The binder covers a helical face of the methyl-accepting transducer domain-containing protein from Aneurinibacillus. Hydrophobic side chains run along the middle of this surface, with charged and polar ones at its margins.

Target: MKKRLDCISENIEHVLYAWQEISSIIQESSTASEVATAAQQQSATIEEMAAGAEETTILSNELKAELGKFTLK

Starting binder: SSDELVRRLAKQVLRILLAVLKAIGASEEVVEEVREMRENASPDKAEAILELANSIATSVEEARRRGLLSKREIRRIIERRVRRARRSL

The binder meets this face mainly with helices 1 and 3, helped by helix 4 and a loop. All structures and changes in binding here are predictions, not measurements.

## Ala19Arg and Glu47Leu

Ala19 in binder helix 1 rests on target Thr45 and Glu48, while Glu47 in helix 3 lies against target Ile8 and forms a salt bridge with Arg4. The variant is predicted to bind more weakly. No reliable pose emerges, so crowding by the arginine and loss of the bridge are only possible causes.

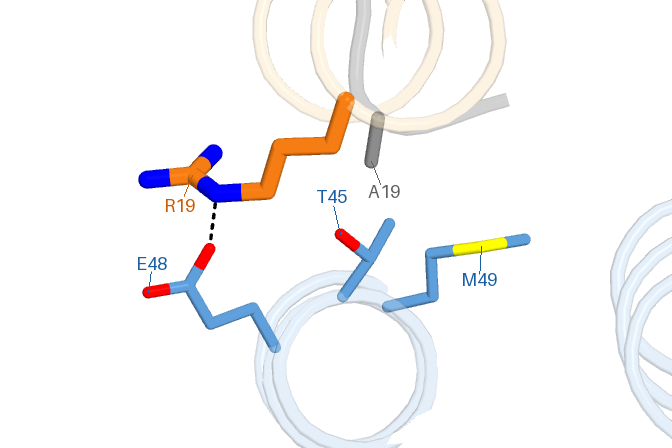
Ala19Arg near target Thr45, Glu48 and Met49, with the old side chain gray, the new one orange and target residues blue. These views use one predicted model apiece and draw its polar contacts as dashes; a bond that most other predictions lack is treated as absent in the text.

## Val6Trp and Ile16Leu

Both edits are in helix 1, where Val6 touches target Ile8 and Ile16 fits against target Trp19, Gly52 and Ala53. Predicted affinity decreases, and the binder's placement is uncertain. Both edits keep hydrophobic character, so shape may be the problem at either site.

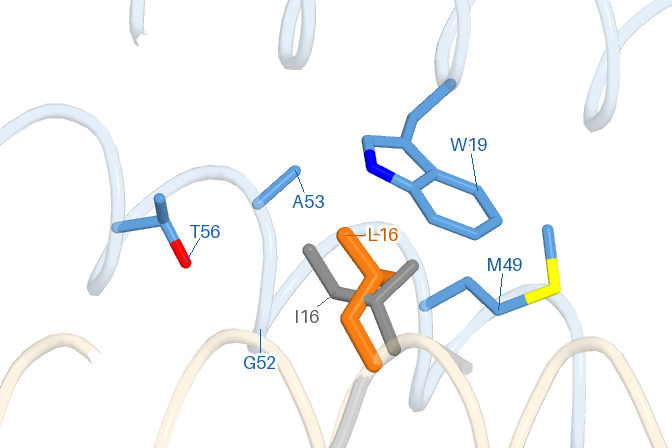
Ile16Leu with target Trp19, Met49, Gly52, Ala53 and Thr56.

## Lys22Gln

Lys22 in helix 1 only grazes target Thr45. The modelled interaction is essentially unchanged. Glutamine makes the same marginal contact, suggesting that the charge matters little here.

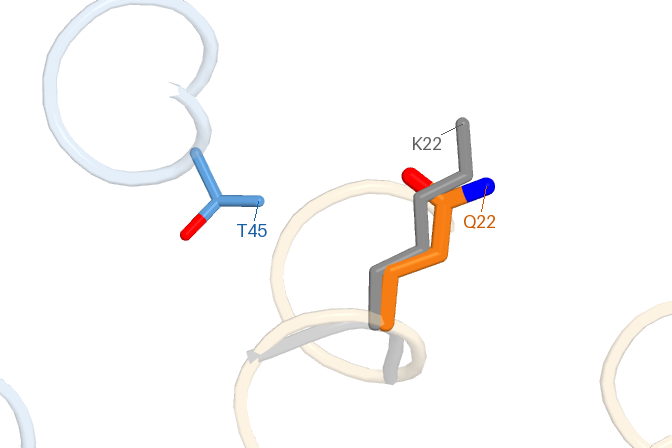
Lys22Gln beside target Thr45.

## Arg15Tyr and Ile74Glu

Arg15 in helix 1 lies across target Ala51 and Gly52 and pairs with Glu48. Ile74 in helix 4 covers target Ile22 and Ile25. The result is a predicted loss, without a dependable pose. Removing a salt bridge could be responsible, as could putting a carboxylate against hydrophobic side chains.

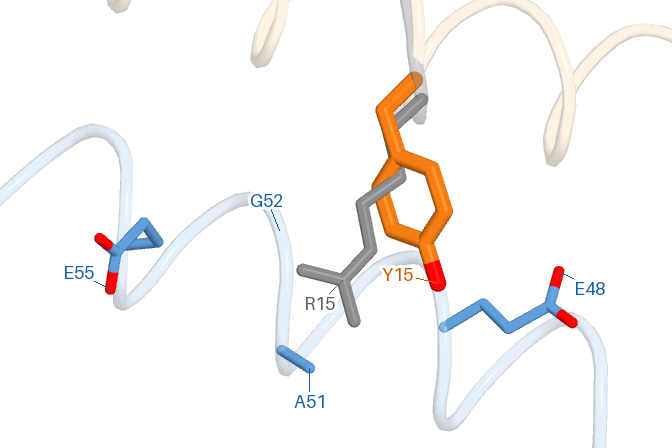
Arg15Tyr with target Glu48, Ala51, Gly52 and Glu55.

## Asp3Asn

Asp3, at the start of helix 1, forms a salt bridge with target Arg4. The variant scores about the same as the best design so far. Asparagine hydrogen-bonds to that arginine, so a neutral polar partner seems sufficient.

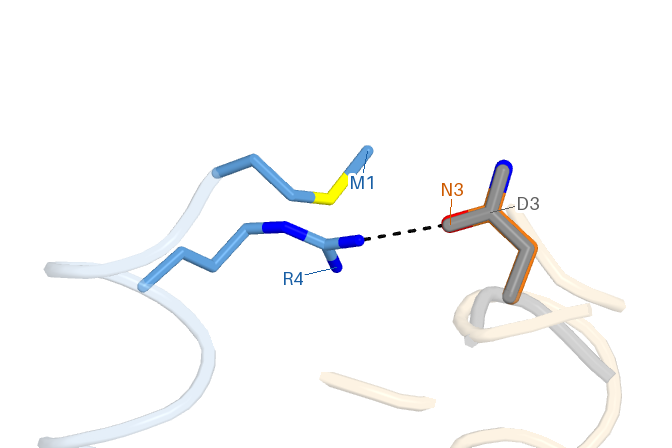
Asp3Asn near target Met1 and Arg4.

## Leu5Arg, Pro43Leu, Ala53Ser and Ile56Lys

Leu5 in helix 1 leans on target Glu62. In helix 3, Pro43 has no consistent partner, Ala53 touches target Val15, and Ile56 brushes target Trp19. Predicted affinity decreases sharply, and the binder finds no convincing placement. Polar groups beside Val15 and Trp19 are a plausible cause, though the edits cannot be separated.

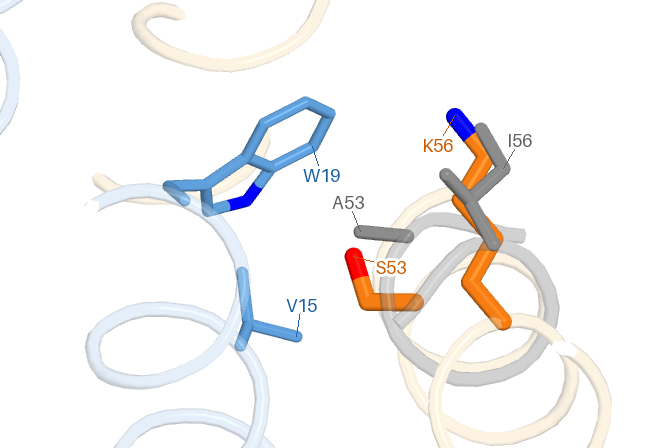
Ile56Lys and Ala53Ser near target Val15 and Trp19, with the variant laid onto the earlier design's pose.

## Arg64Asn

Arg64 in helix 3 lies against target Glu21 and forms a salt bridge with it. Predicted binding holds level. Asparagine supplies a hydrogen bond to Glu21, apparently an adequate substitute for the charge pair.

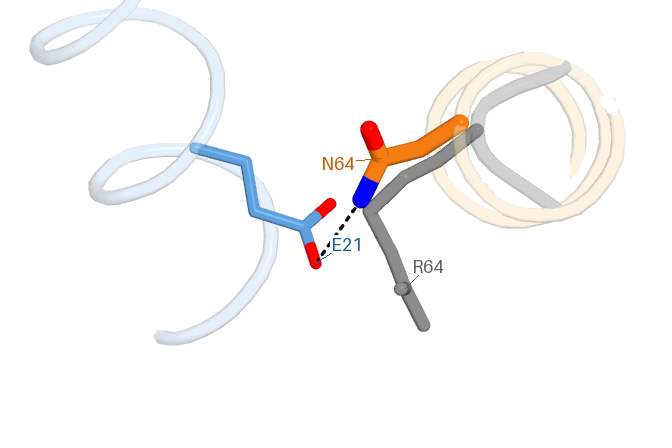
Arg64Asn opposite target Glu21.

## Ala57Leu and Glu61Asn

In helix 3, Ala57 sits against target His14 and Val15, and Glu61 is close to the like charge of target Glu21. The variant is inferior by the score and has no trustworthy pose. Removing a repulsion would ordinarily help, so I suspect that leucine is too bulky, but neither edit is tested alone.

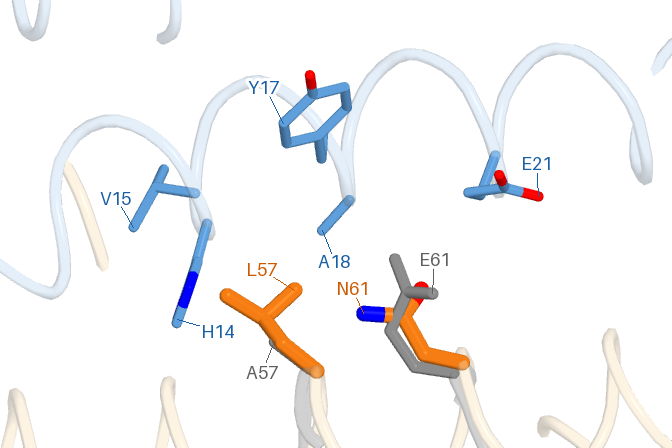
Ala57Leu and Glu61Asn with target His14, Val15, Tyr17, Ala18 and Glu21.

## Val13Gln and Ala53Met

Val13 in helix 1 hardly reaches target Ile12 and Thr56, and Ala53 in helix 3 contacts target Val15. This variant is predicted to bind much more tightly and becomes the best design so far.

Gln13 hydrogen-bonds to target Trp19 and Thr56, while Met53 keeps Val15 and extends to Trp19. Binder Ile16 loses its packing on target Ala53, as does binder Leu50 on target Ile12. The longer side chains probably fill unused space around the tryptophan, one with polar bonds and the other with hydrophobic surface, though their shares of the gain are unknown.

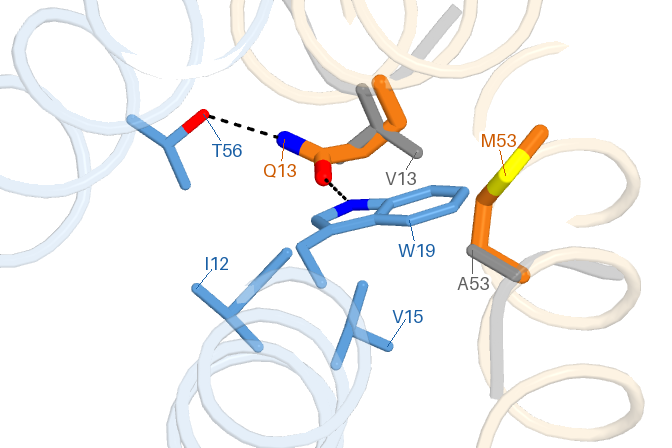
Val13Gln and Ala53Met with target Ile12, Val15, Trp19 and Thr56.

## Lys71Ile

Lys71 in helix 4 makes only glancing contact with target Ile25 and Ser29. The modelled interaction gets stronger, and the edit is kept. Isoleucine settles onto target Ile25, Ile26 and Ser29. An uncharged side chain that can pack probably suits this largely hydrophobic end of the site better than lysine.

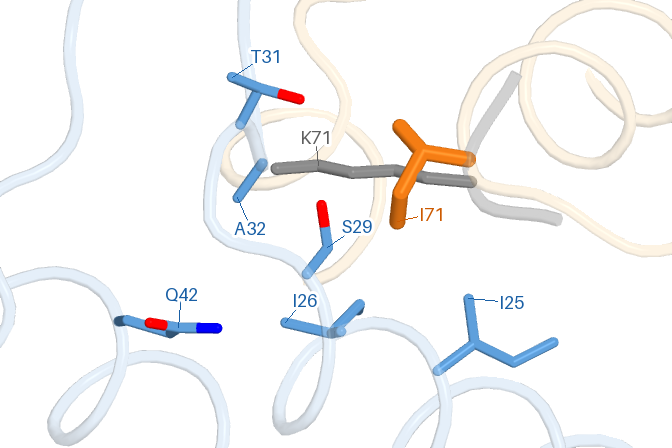
Lys71Ile with target Ile25, Ile26, Ser29, Thr31, Ala32 and Gln42.

## Ser2Pro, Val20Ile, Glu47Asp and Leu50Ile

In helix 1, Ser2 touches target Leu5, and Val20 sits among target Trp19, Ile22 and Met49. In helix 3, Glu47 contacts target Ile8 and pairs with Arg4, while Leu50 now just skims target Ile8 and Ile12. Predicted affinity increases, and all four edits are carried forward.

Pro2 and Ile20 keep their predecessors' partners, Asp47 retains the salt bridge, and Ile50 packs against target Ile12. Elsewhere, binder Glu51 gains a hydrogen bond to target Asn11 and binder Ile56 meets target Trp19, while binder Leu5 loses contact with target Leu63. A snugger hydrophobic fit is plausible, but no single edit can take the credit.

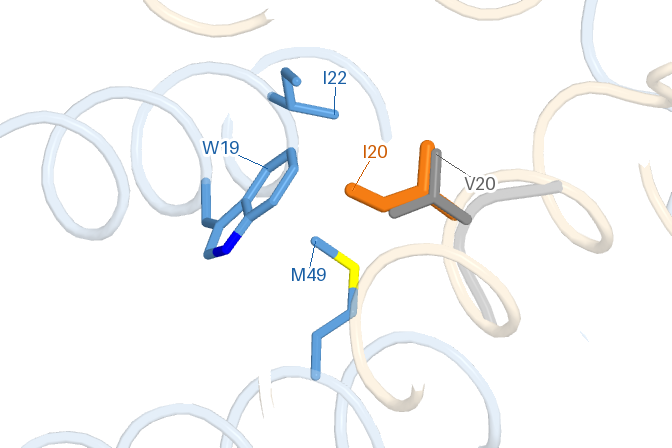
Val20Ile among target Trp19, Ile22 and Met49.

## Ile71Tyr

Binder Ile71 rests on target Ile25, Ile26 and Ser29. There is no clear predicted change, so isoleucine stays. Tyrosine packs instead against target Glu34 and Val35 and hydrogen-bonds to the Glu34 backbone, apparently trading one useful patch for another.

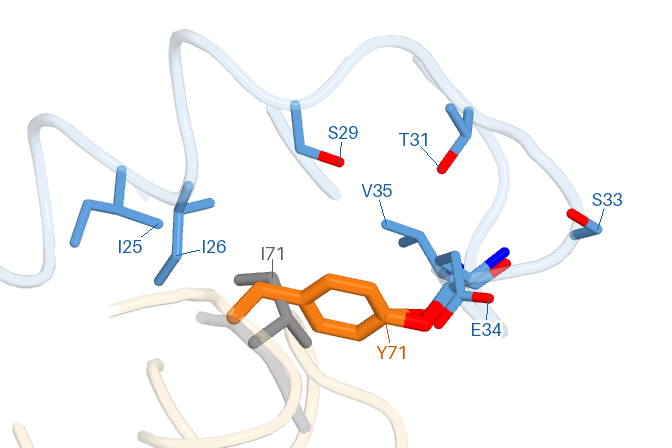
Ile71Tyr with target Ile25, Ile26, Ser29, Glu34 and Val35.

## Asn54Arg

Asn54 in helix 3 lies on target Asn11 and hydrogen-bonds to His14. Predicted affinity stays about the same. Arginine touches both and moves the hydrogen bond to Asn11, while binder Ala57 loses contact with target His14. This polar edge seems to accept either arrangement.

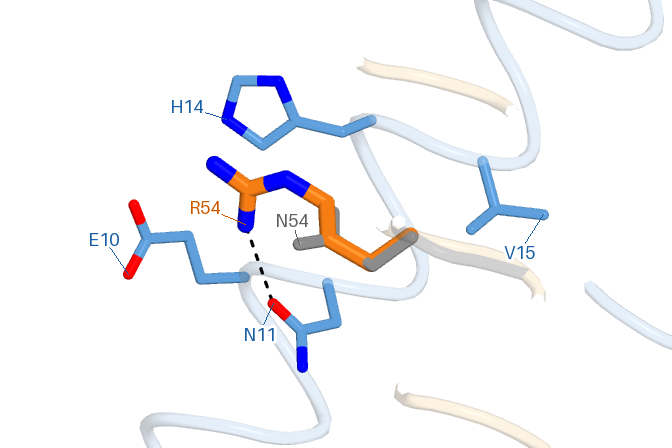
Asn54Arg with target Glu10, Asn11, His14 and Val15.

## Leu9Val and Ala19Ser

In helix 1, Leu9 reaches target Ile12, Thr56 and Leu59, and Ala19 touches target Thr45 and Glu48. The modelled interaction gets weaker.

Val9 no longer reaches Thr56, and Ser19 loses Thr45. Binder Gln13 and Ile50 also come away from target Ile12, and binder Ile24 from target Ile26. New contacts between the start of helix 1 and target Leu63 and Glu66 apparently fail to make up for the looser packing.

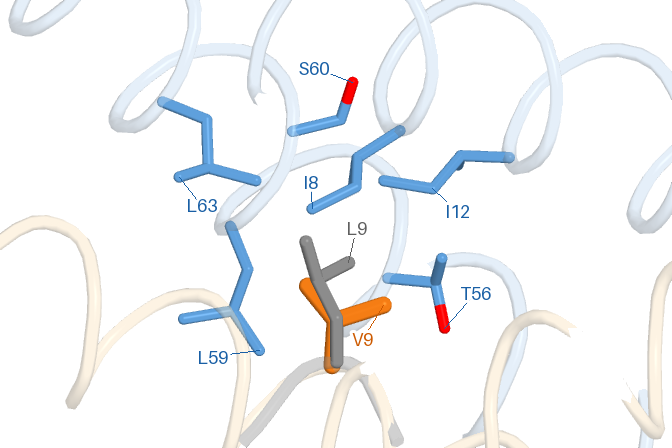
Leu9Val with target Ile8, Ile12, Thr56, Leu59, Ser60 and Leu63.

## Ile24Asp

Ile24 in helix 1 packs against target Ile26. The variant is superior by the score, and the edit is retained.

Asp24 has no lasting contact with the target. Binder Ala19 gains a backbone hydrogen bond to target Thr45, and binder Glu61 packs on target His14. Meanwhile binder Ala23, Ile56 and Ile71 lose contact with target Ile26, Trp19 and Ile25, respectively. These exchanges do not clearly explain the predicted gain, which may be indirect.

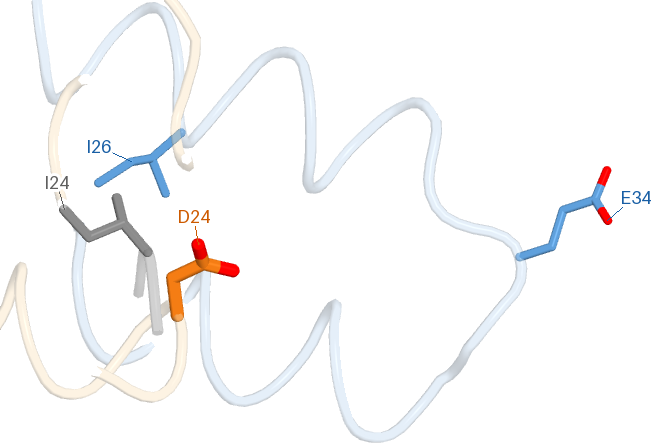
Ile24Asp near target Ile26 and Glu34.

## Leu5Asn and Gln12Met

In helix 1, Leu5 now rests on target Glu62 and Leu63, and Gln12 on target Glu55. The result is a large predicted loss.

The binder shifts, bringing Asn5 to target Thr45 and Met49, and Met12 to target Gln41 and Gln42. Binder Arg8 trades target Leu59 for a salt bridge with Glu48, and binder Leu9 leaves target Thr56 for Gln42. Leu5 may help hold the helix in register, since both variants replacing it with a polar residue fare badly, although both carry other edits.

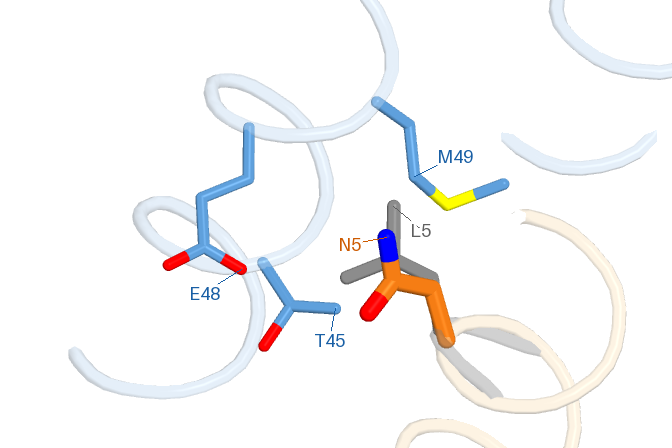
Leu5Asn near target Thr45, Glu48 and Met49, with the old binder laid onto the new pose.

## What the target asks of a binder

The best design overall is the Ile24Asp variant, which also carries Ser2Pro, Val13Gln, Val20Ile, Glu47Asp, Leu50Ile, Ala53Met and Lys71Ile. It has a confidently modelled interface and is predicted to bind much more tightly than the starting binder.

Final binder: SPDELVRRLAKQQLRILLAILKADGASEEVVEEVREMRENASPDKADAIIELMNSIATSVEEARRRGLLSIREIRRIIERRVRRARRSL

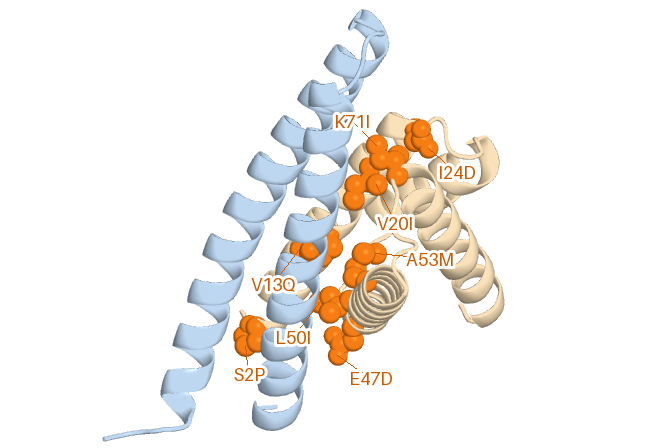
The whole final complex, with the target pale blue, the binder pale orange and side chains that differ from the start as orange spheres.

The predictions favor close packing around target Trp19, supplied by binder Ile16, Leu17, Ile20 and Met53, with Gln13 hydrogen-bonding to target Trp19 and Thr56. Hydrophobic coverage continues with binder Leu9 and Ile50 on target Ile12, and binder Val60, Leu69 and Ile74 over target Ile22 and Ile25. At binder position 71, isoleucine or tyrosine is preferred to lysine.

The margins take polar partners. Binder Arg15 and Asp47 pair with target Glu48 and Arg4, while binder positions 3, 54 and 64 accept either charged or neutral hydrogen-bonding side chains. Binder position 24 does better with aspartate than isoleucine, despite giving up a contact.

The cautions are less certain because they come from combined edits. On the binder, the predictions favor avoiding bulk at positions 6, 19 and 57, a shorter side chain at 9, and polar or charged replacements at 5, 53, 56 and 74.